Student: The target is the ribonuclease P protein component from Candidatus Wildermuthbacteria.

Target sequence: MLPRIHRLKKKKDFDVVFKGKKGAEEDGLVFRFVPNKLEYGRFGFVIGKNVSSRATVRNLVRRRLSALVRKHALEEKYWIDGIFVAKPGLELKKNKELEEIMIRLVKKIGLPQGAA

Starting nanobody, numbered sequentially along its chain: QVQLVETGGGLVQPGGSLKLSCAASGSILYLFSMGWYRQAPGKQRELVATMDNLGSTRSEDSVKGRFTISRDNAKNTVYLQMNSLKPEDTAVYYCNAEDLYNGETEYWGQGTQVTVSS

Predicted structure:
Amino acid sequence: MLPRIHRLKKKKDFDVVFKGKKGAEEDGLVFRFVPNKLEYGRFGFVIGKNVSSRATVRNLVRRRLSALVRKHALEEKYWIDGIFVAKPGLELKKNKELEEIMIRLVKKIGLPQGAA
Amino acid sequence: QVQLVETGGGLVQPGGSLKLSCAASGSILYLFSMGWYRQAPGKQRELVATMDNLGSTRSEDSVKGRFTISRDNAKNTVYLQMNSLKPEDTAVYYCNAEDLYNGETEYWGQGTQVTVSS
């Protein structure tokens, strides 16, 4: 689970990310983002009822995505506000598959690393 | 806080069409997944169609090809176009807004009656 400072929390910050229209998709995982001025990353996760009507399933997907962000230190590598959005079918992916999807998605986007 | 008001229900003959409207009192852009549900007498409320916050739509198999969800962002309104109506489509139709920012919060309209009979 991401530390609190690395979680995108405010509604207005989610609106800014979605309005910005930057992002990509890989195998049912969508990522949207904007650069921020915080010298670290903040991440949010959106899993709607179109993925599963069961809250336990949606929360599991959220936890798996959050753990992968932390495993790959995305919140330290990139100075962005980013949101991962699950599409139907993502809840059926195994942990290894989900990790590979996220890695390909991040490489596809070519996220700017923090200040060097 | 979002308030939802459905309109456009009524009595229609089999094979006919109706267009339901769901007017929202607050912005439903970016952070809401919108849906139409229906409940026939003696049955559980069931999902009919959804539109996620990115604009992707899905209709359930029982209405696929006949019902289409759409939205007009300028009017803050979501629609359900219902074609080739059958008696089994008779139900109260509800608009739903799922707040994706707060995954536990959703809003429901009061419903509009659709009756398909000769």
């Amino acid at each position: 689970m991401l530390p609190r400072i690395h979680r995108l929390k405010k509604k207005k910050d989610f609106d800014v990310v979605f309005k910005g229209k930057k992002g990509a998709e890989e195998d049912g995982l969508v990522f949207r983002f904007v650069p921020n001025k915080l010298e670290y990353g903040r991440f949010g996760f959106v899993i709607g009822k179109n993925v599963s009507s069961r809250a336990t399933v949606r929360n599991l997907v959220r936890r798996r995505l959050s753990a992968l962000v932390r495993k790959h230190a995305l919140e330290e590598k990139y100075w962005i506000d980013g949101i991962f959005v699950a599409k139907p079918g993502l809840e059926l992916k195994k942990n290894k598959e989900l990790e590979e999807i996220m890695i390909r998605l991040v490489k596809k986007i070519g996220l700017p690393q923090g200040a060097a | 806080q979002v308030q939802l008001v459905e309109t456009g229900g009524g009595l229609v003959q089999p094979g006919g069409s109706l267009k339901l409207s769901c007017a929202a009192s607050g912005s439903i852009l970016y952070l809401f997944s919108m849906g139409w549900y229906r409940q026939a007498p003696g049955k559980q409320r069931e999902l009919v169609a959804t539109m996620d916050n990115l604009g992707s739509t899905r209709s359930e198999d029982s209405v696929k090809g006949r019902f289409t969800i759409s939205r007009d962002n300028a009017k803050n309104t979501v629609y359900l176009q219902m074609n080739s109506l059958k008696p089994e489509d008779t139900a109260v139709y509800y608009c739903n807004a799922e707040d994706l920012y707060n995954g536990e919060t959703e809003y429901w309209g009061q419903g509009t009656q659709v009756t398909v009979s000769s």

Tutor: Every structure and binding outcome here is a computer prediction, not a measurement.

Student: The first trial pairs L100->I with Y101->F in the binder's CDR3. How does predicted affinity change?

Tutor: It rises, and this becomes the parent sequence. I100 keeps the leucine's contact with target V46. F101 still lies against target K11 and F14, but loses the tyrosine's contact with K10 and its hydrogen bond to the K9 backbone. Elsewhere, binder Y37 and D52 gain hydrogen bonds to target K49 and N50, while binder L31 loses some packing. This trial cannot separate the two substitutions.

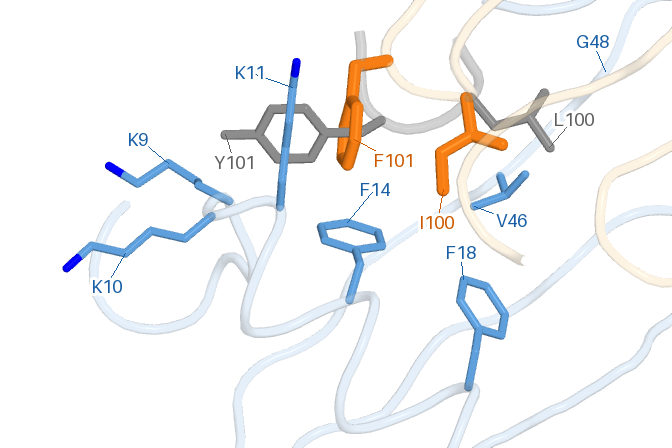
L100->I and Y101->F near target K11, F14 and V46, with old side chains gray, new ones orange and target residues blue. Only one of the repeated predictions is pictured each time, with dashes for its possible hydrogen bonds; the text counts only contacts that most of the models share.

Student: How does G103->E, also in CDR3, compare with the parent sequence?

Tutor: Its predicted affinity falls far short. The glycine has no stable target contact, and the variant cannot be placed reliably, so contacts offer no explanation. The loop may need glycine's flexibility or small size.

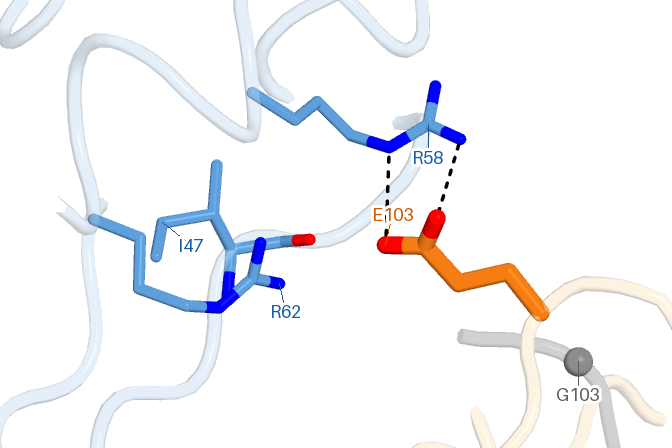
G103->E with target I47, R58 and R62.

Student: Is the neighboring N102->D variant a stronger or weaker binder?

Tutor: Weaker, by prediction. Binder N102 hydrogen-bonds to target R62. Aspartate might seem a natural partner for arginine, yet it makes no lasting contact. The binder shifts, gaining some packing but losing the hydrogen bonds from its Y37 and D52 to target K49 and N50.

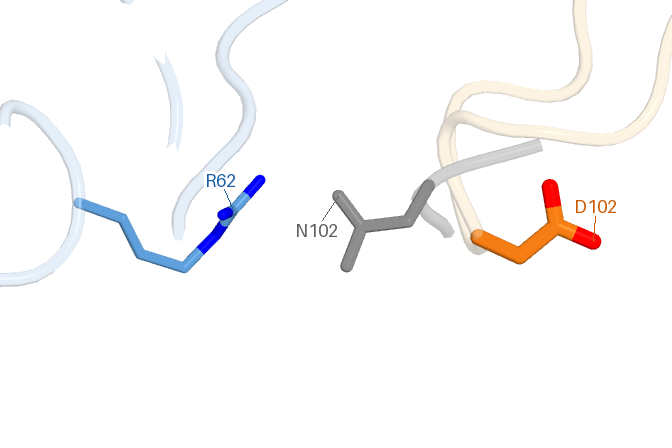
N102->D with target R62.

Student: True or false: T50->V in CDR2 weakens predicted binding.

Tutor: False, predicted binding becomes much stronger, and this is the new parent sequence. The threonine only grazes target K49 and N50, whereas valine rests against both. Binder R58 also gains a hydrogen bond to the K49 backbone. Valine has a methyl where threonine has a hydroxyl, which probably suits the nonpolar stretch of the lysine side chain.

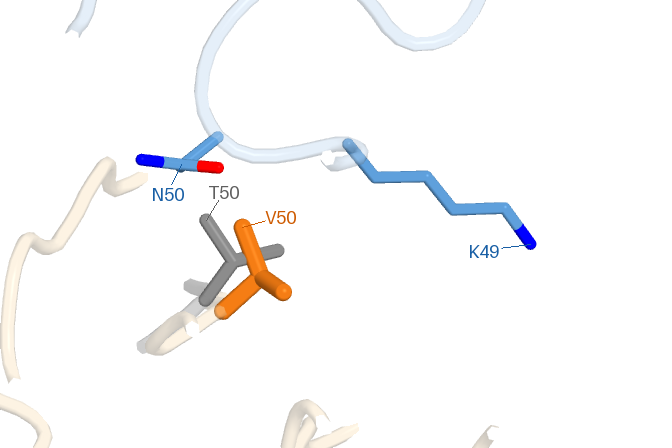
T50->V with target K49 and N50.

Student: Should E98->I with F101->Y, both in CDR3, count as a gain of binding?

Tutor: No, predicted binding drops sharply. Binder E98 forms a salt bridge with target K49, and isoleucine puts no steady contact in its place. Y101 keeps target K11 and F14 and regains the hydrogen bond to the K9 backbone. The missing salt bridge is the likelier cause, though it is not tested alone.

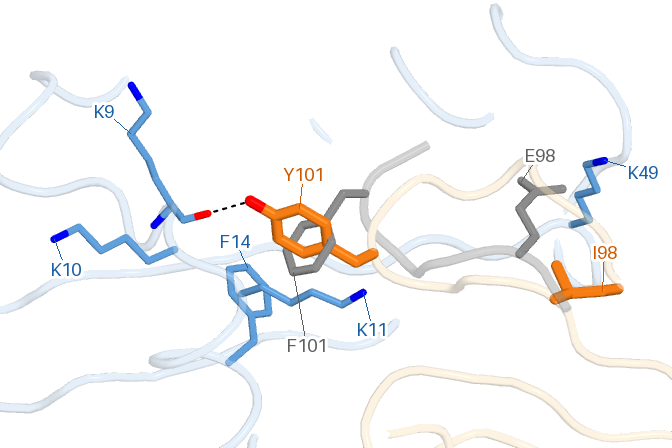
E98->I and F101->Y with target K9, K11, F14 and K49.

Student: Describe the change in predicted affinity from I100->V.

Tutor: It holds steady, and the parent sequence stays. Binder I100 touches target F18 and V46, while the shorter valine reaches only V46. Both are hydrophobic and branched at the beta carbon, which may matter more than reaching F18.

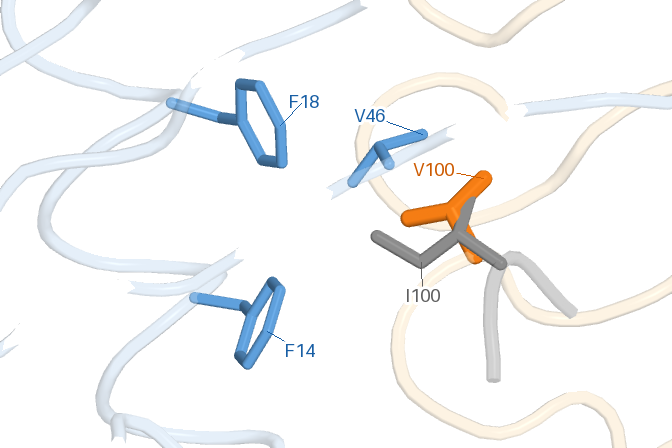
I100->V with target F14, F18 and V46.

Student: How does D99->E, next door in CDR3, measure up against the parent sequence?

Tutor: The predictions match closely, so it is not kept. Binder D99 has a salt bridge with target K11 that the longer glutamate does not maintain, while binder L54 picks up target V30. That salt bridge appears dispensable.

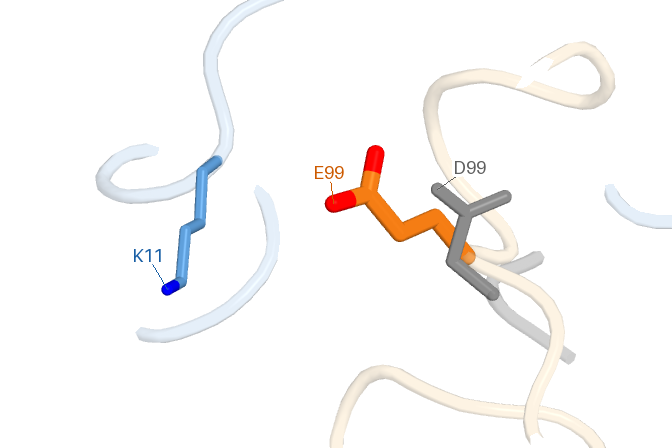
D99->E with target K11.

Student: Does I100->E give a stronger or weaker binder?

Tutor: Much weaker in the prediction, with no convincing bound arrangement. The isoleucine sits against target F18 and V46, and burying a charge on that hydrophobic surface is probably costly.

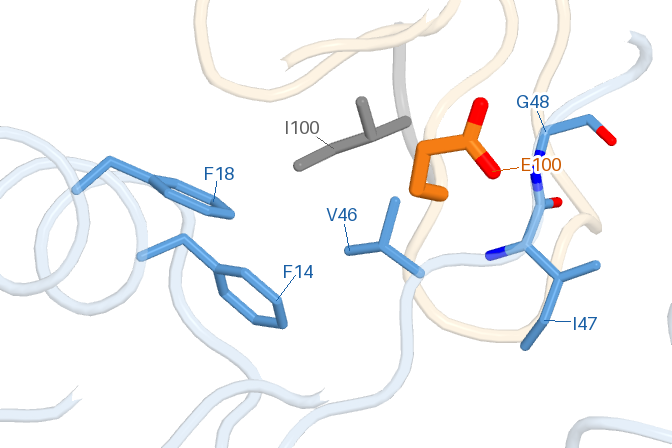
I100->E with target F14, F18 and V46.

Student: True or false: Y30->E in CDR1 with L54->T in CDR2 lowers predicted affinity.

Tutor: True, by a wide margin, and the binder finds no dependable position. In the parent sequence, Y30 lies on target F18 and K19, and L54 on target F18 and V85. Both replacements are smaller and more polar, so they may leave F18 poorly covered, but their effects cannot be separated.

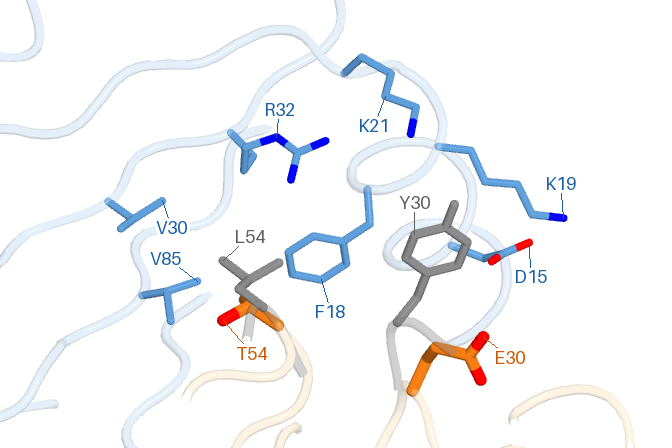
Y30->E and L54->T with target D15, F18, K19 and V85.

Student: Is L54->Y with F101->A a gain-of-binding variant?

Tutor: No, the predicted loss is large, and the complex is too uncertain to read contacts from. Tyrosine may crowd the leucine's place by target F18 and V85, while alanine removes the ring that meets target K11 and F14. Either could be responsible.

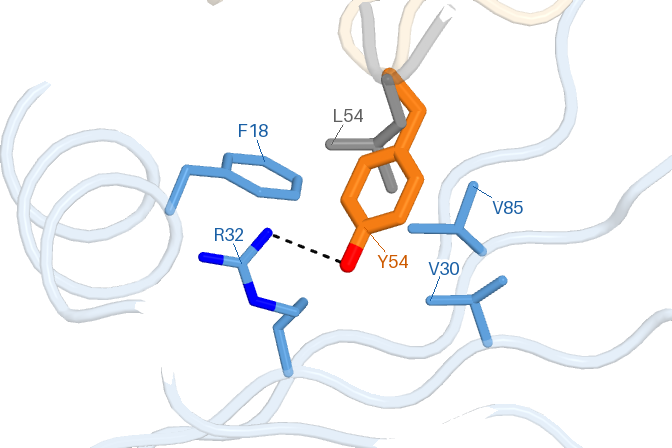
L54->Y with target F18, V30, R32 and V85.

Student: What happens to predicted affinity with L54->D alone?

Tutor: It falls steeply, with no reliable binding mode. Aspartate is short and charged, presumably a poor substitute for leucine against target F18 and V85. This position on its own is enough to upset the modelled interface.

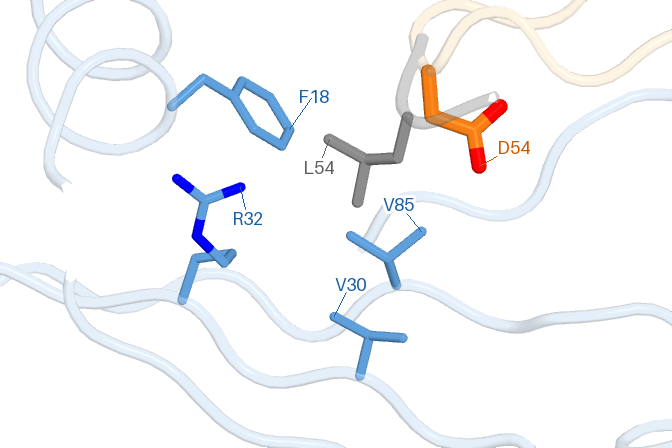
L54->D with target F18, V30, R32 and V85.

Student: How does S56->D in CDR2 with F101->E compare with the parent sequence?

Tutor: It is predicted to fall well below it, and no trustworthy complex emerges. Binder S56 normally hydrogen-bonds to target N50 and touches K87, while binder F101 covers target K11 and F14. Nearby lysines apparently cannot make up for what these acids replace, though neither substitution can be singled out.

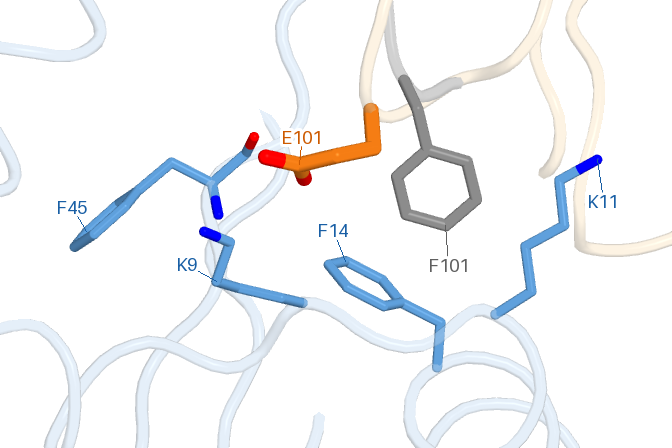
F101->E with target K9, K11 and F14.

Student: Is L54->M with F101->Y stronger or weaker?

Tutor: Neither, it is predicted to be about on par, and the parent sequence stands. Methionine keeps the leucine's contacts with target F18 and V85, and tyrosine keeps target K11 and F14 while adding K10. Preserving a flexible hydrophobic chain and an aromatic ring seems sufficient. That also points to E98->I as the main problem in its earlier pairing with F101->Y.

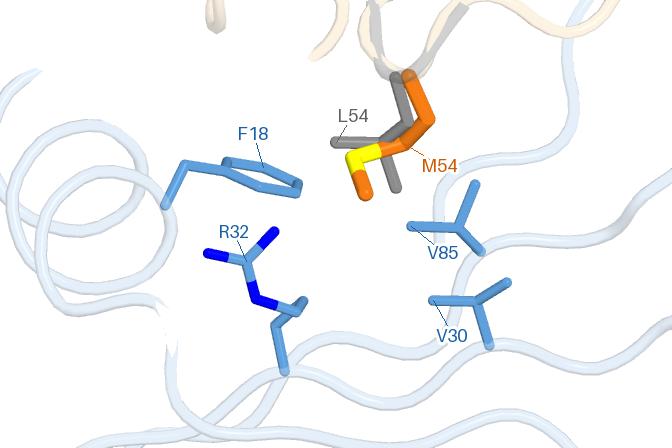
L54->M with target F18, V30, R32 and V85.

Student: True or false: Y30->N makes for a weaker binder.

Tutor: False, predicted binding barely shifts, and Y30 stays. Asparagine trades the ring's packing on target F18 and K19 for a hydrogen bond to target D15, and binder L54 gains target V30. A ring therefore seems optional here, which casts suspicion on L54->T in the earlier pair, although glutamate at 30 could also repel D15.

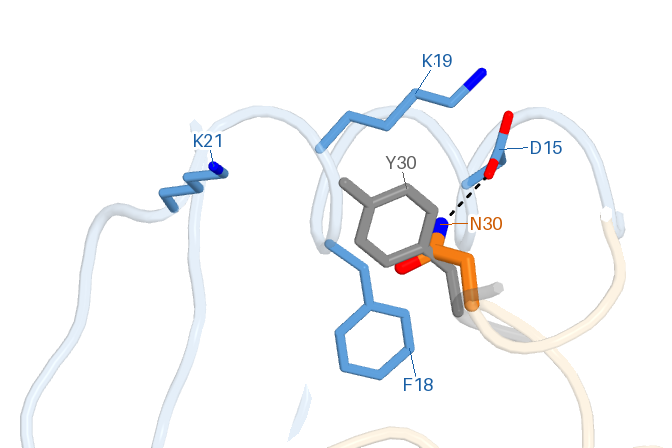
Y30->N with target D15, F18 and K19.

Student: Should F101->W be considered a gain-of-binding variant?

Tutor: Yes, it gains predicted binding and becomes the parent sequence. Tryptophan retains target K11 and F14 and extends to K10. Binder Y30 gains a hydrogen bond to target D15 and binder L54 reaches target V30, while binder S56 leaves target K87. Tyrosine can also touch K10, so the advantage may come from the broader ring system more than from that contact itself.

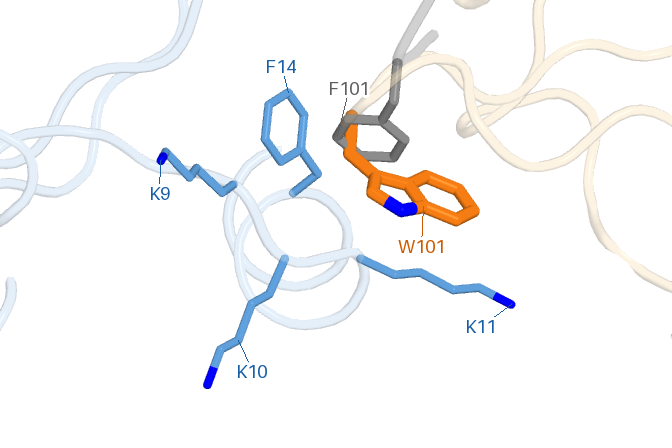
F101->W with target K9, K10, K11 and F14.

Student: Describe the effect on predicted affinity of S56->Y with R58->I, both in CDR2.

Tutor: It falls a long way. Y56 hydrogen-bonds to target E25, touches V30 and K87, and now bonds to N50 through its own backbone. I58 still touches target N50 but lacks the arginine's hydrogen bond to the K49 backbone. That loss or the tyrosine's bulk may be to blame, and the added contacts do not compensate.

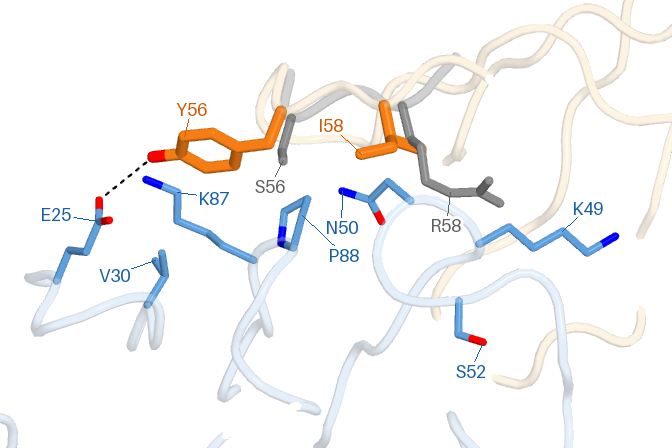
S56->Y and R58->I with target E25, V30, K49, N50 and K87.

Student: How does I100->L, restoring the starting residue, compare with the parent sequence?

Tutor: Its predicted affinity is far lower. Binder I100 now meets target F14, F18 and V46, whereas leucine meets only V46, and binder Y30 loses its hydrogen bond to target D15. Valine also touched only V46 and was tolerated, albeit beside F101, so lost contacts may not be the whole story. Beta branching may fit the site or hold the loop in shape. This suggests L100->I contributed in the first trial.

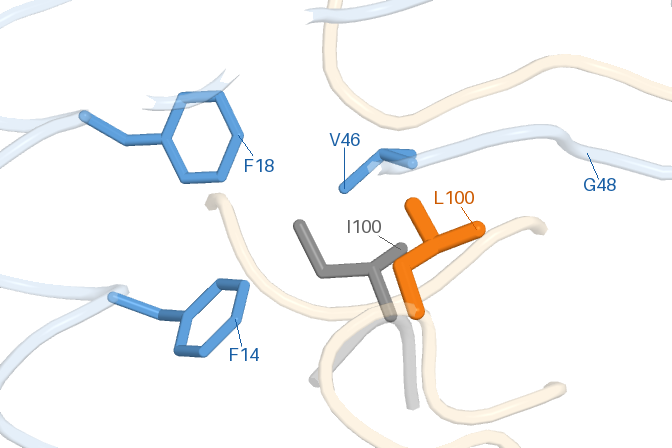
I100->L with target F14, F18 and V46.

Student: Which design is best overall?

Tutor: The one carrying T50->V, L100->I and Y101->W, the last by way of phenylalanine. Its interface is modelled with confidence, and it is predicted to bind much better than the starting nanobody.

Final sequence: QVQLVETGGGLVQPGGSLKLSCAASGSILYLFSMGWYRQAPGKQRELVAVMDNLGSTRSEDSVKGRFTISRDNAKNTVYLQMNSLKPEDTAVYYCNAEDIWNGETEYWGQGTQVTVSS

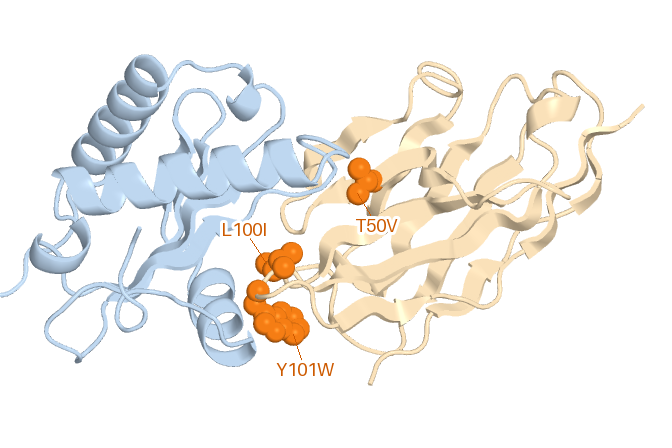
The final complex, with the target pale blue, the binder pale orange and side chains that differ from the start as orange spheres.

Student: What does this target want from a binder?

Tutor: The predictions favor hydrophobic cover for target F14, F18, V30, V46 and V85. On the binder, that means a beta-branched hydrophobic residue at 100, leucine or perhaps methionine at 54, and an aromatic ring at 101, preferably tryptophan, lying against target K10, K11 and F14. Binder L31 adds packing on the same helix, while position 30 accepts tyrosine or asparagine near target D15.

They also favor holding target K49 and N50 with a small nonpolar valine at binder position 50, supported by the E98 salt bridge and hydrogen bonds from binder Y37, D52, S56 and R58.

They disfavor leucine at 100, acids at 54, 100, 102 or 103, and replacing binder S56 and R58 together with tyrosine and isoleucine. Although the site is rich in lysine, the predictions favor close nonpolar fit and well-placed hydrogen bonds over added negative charge.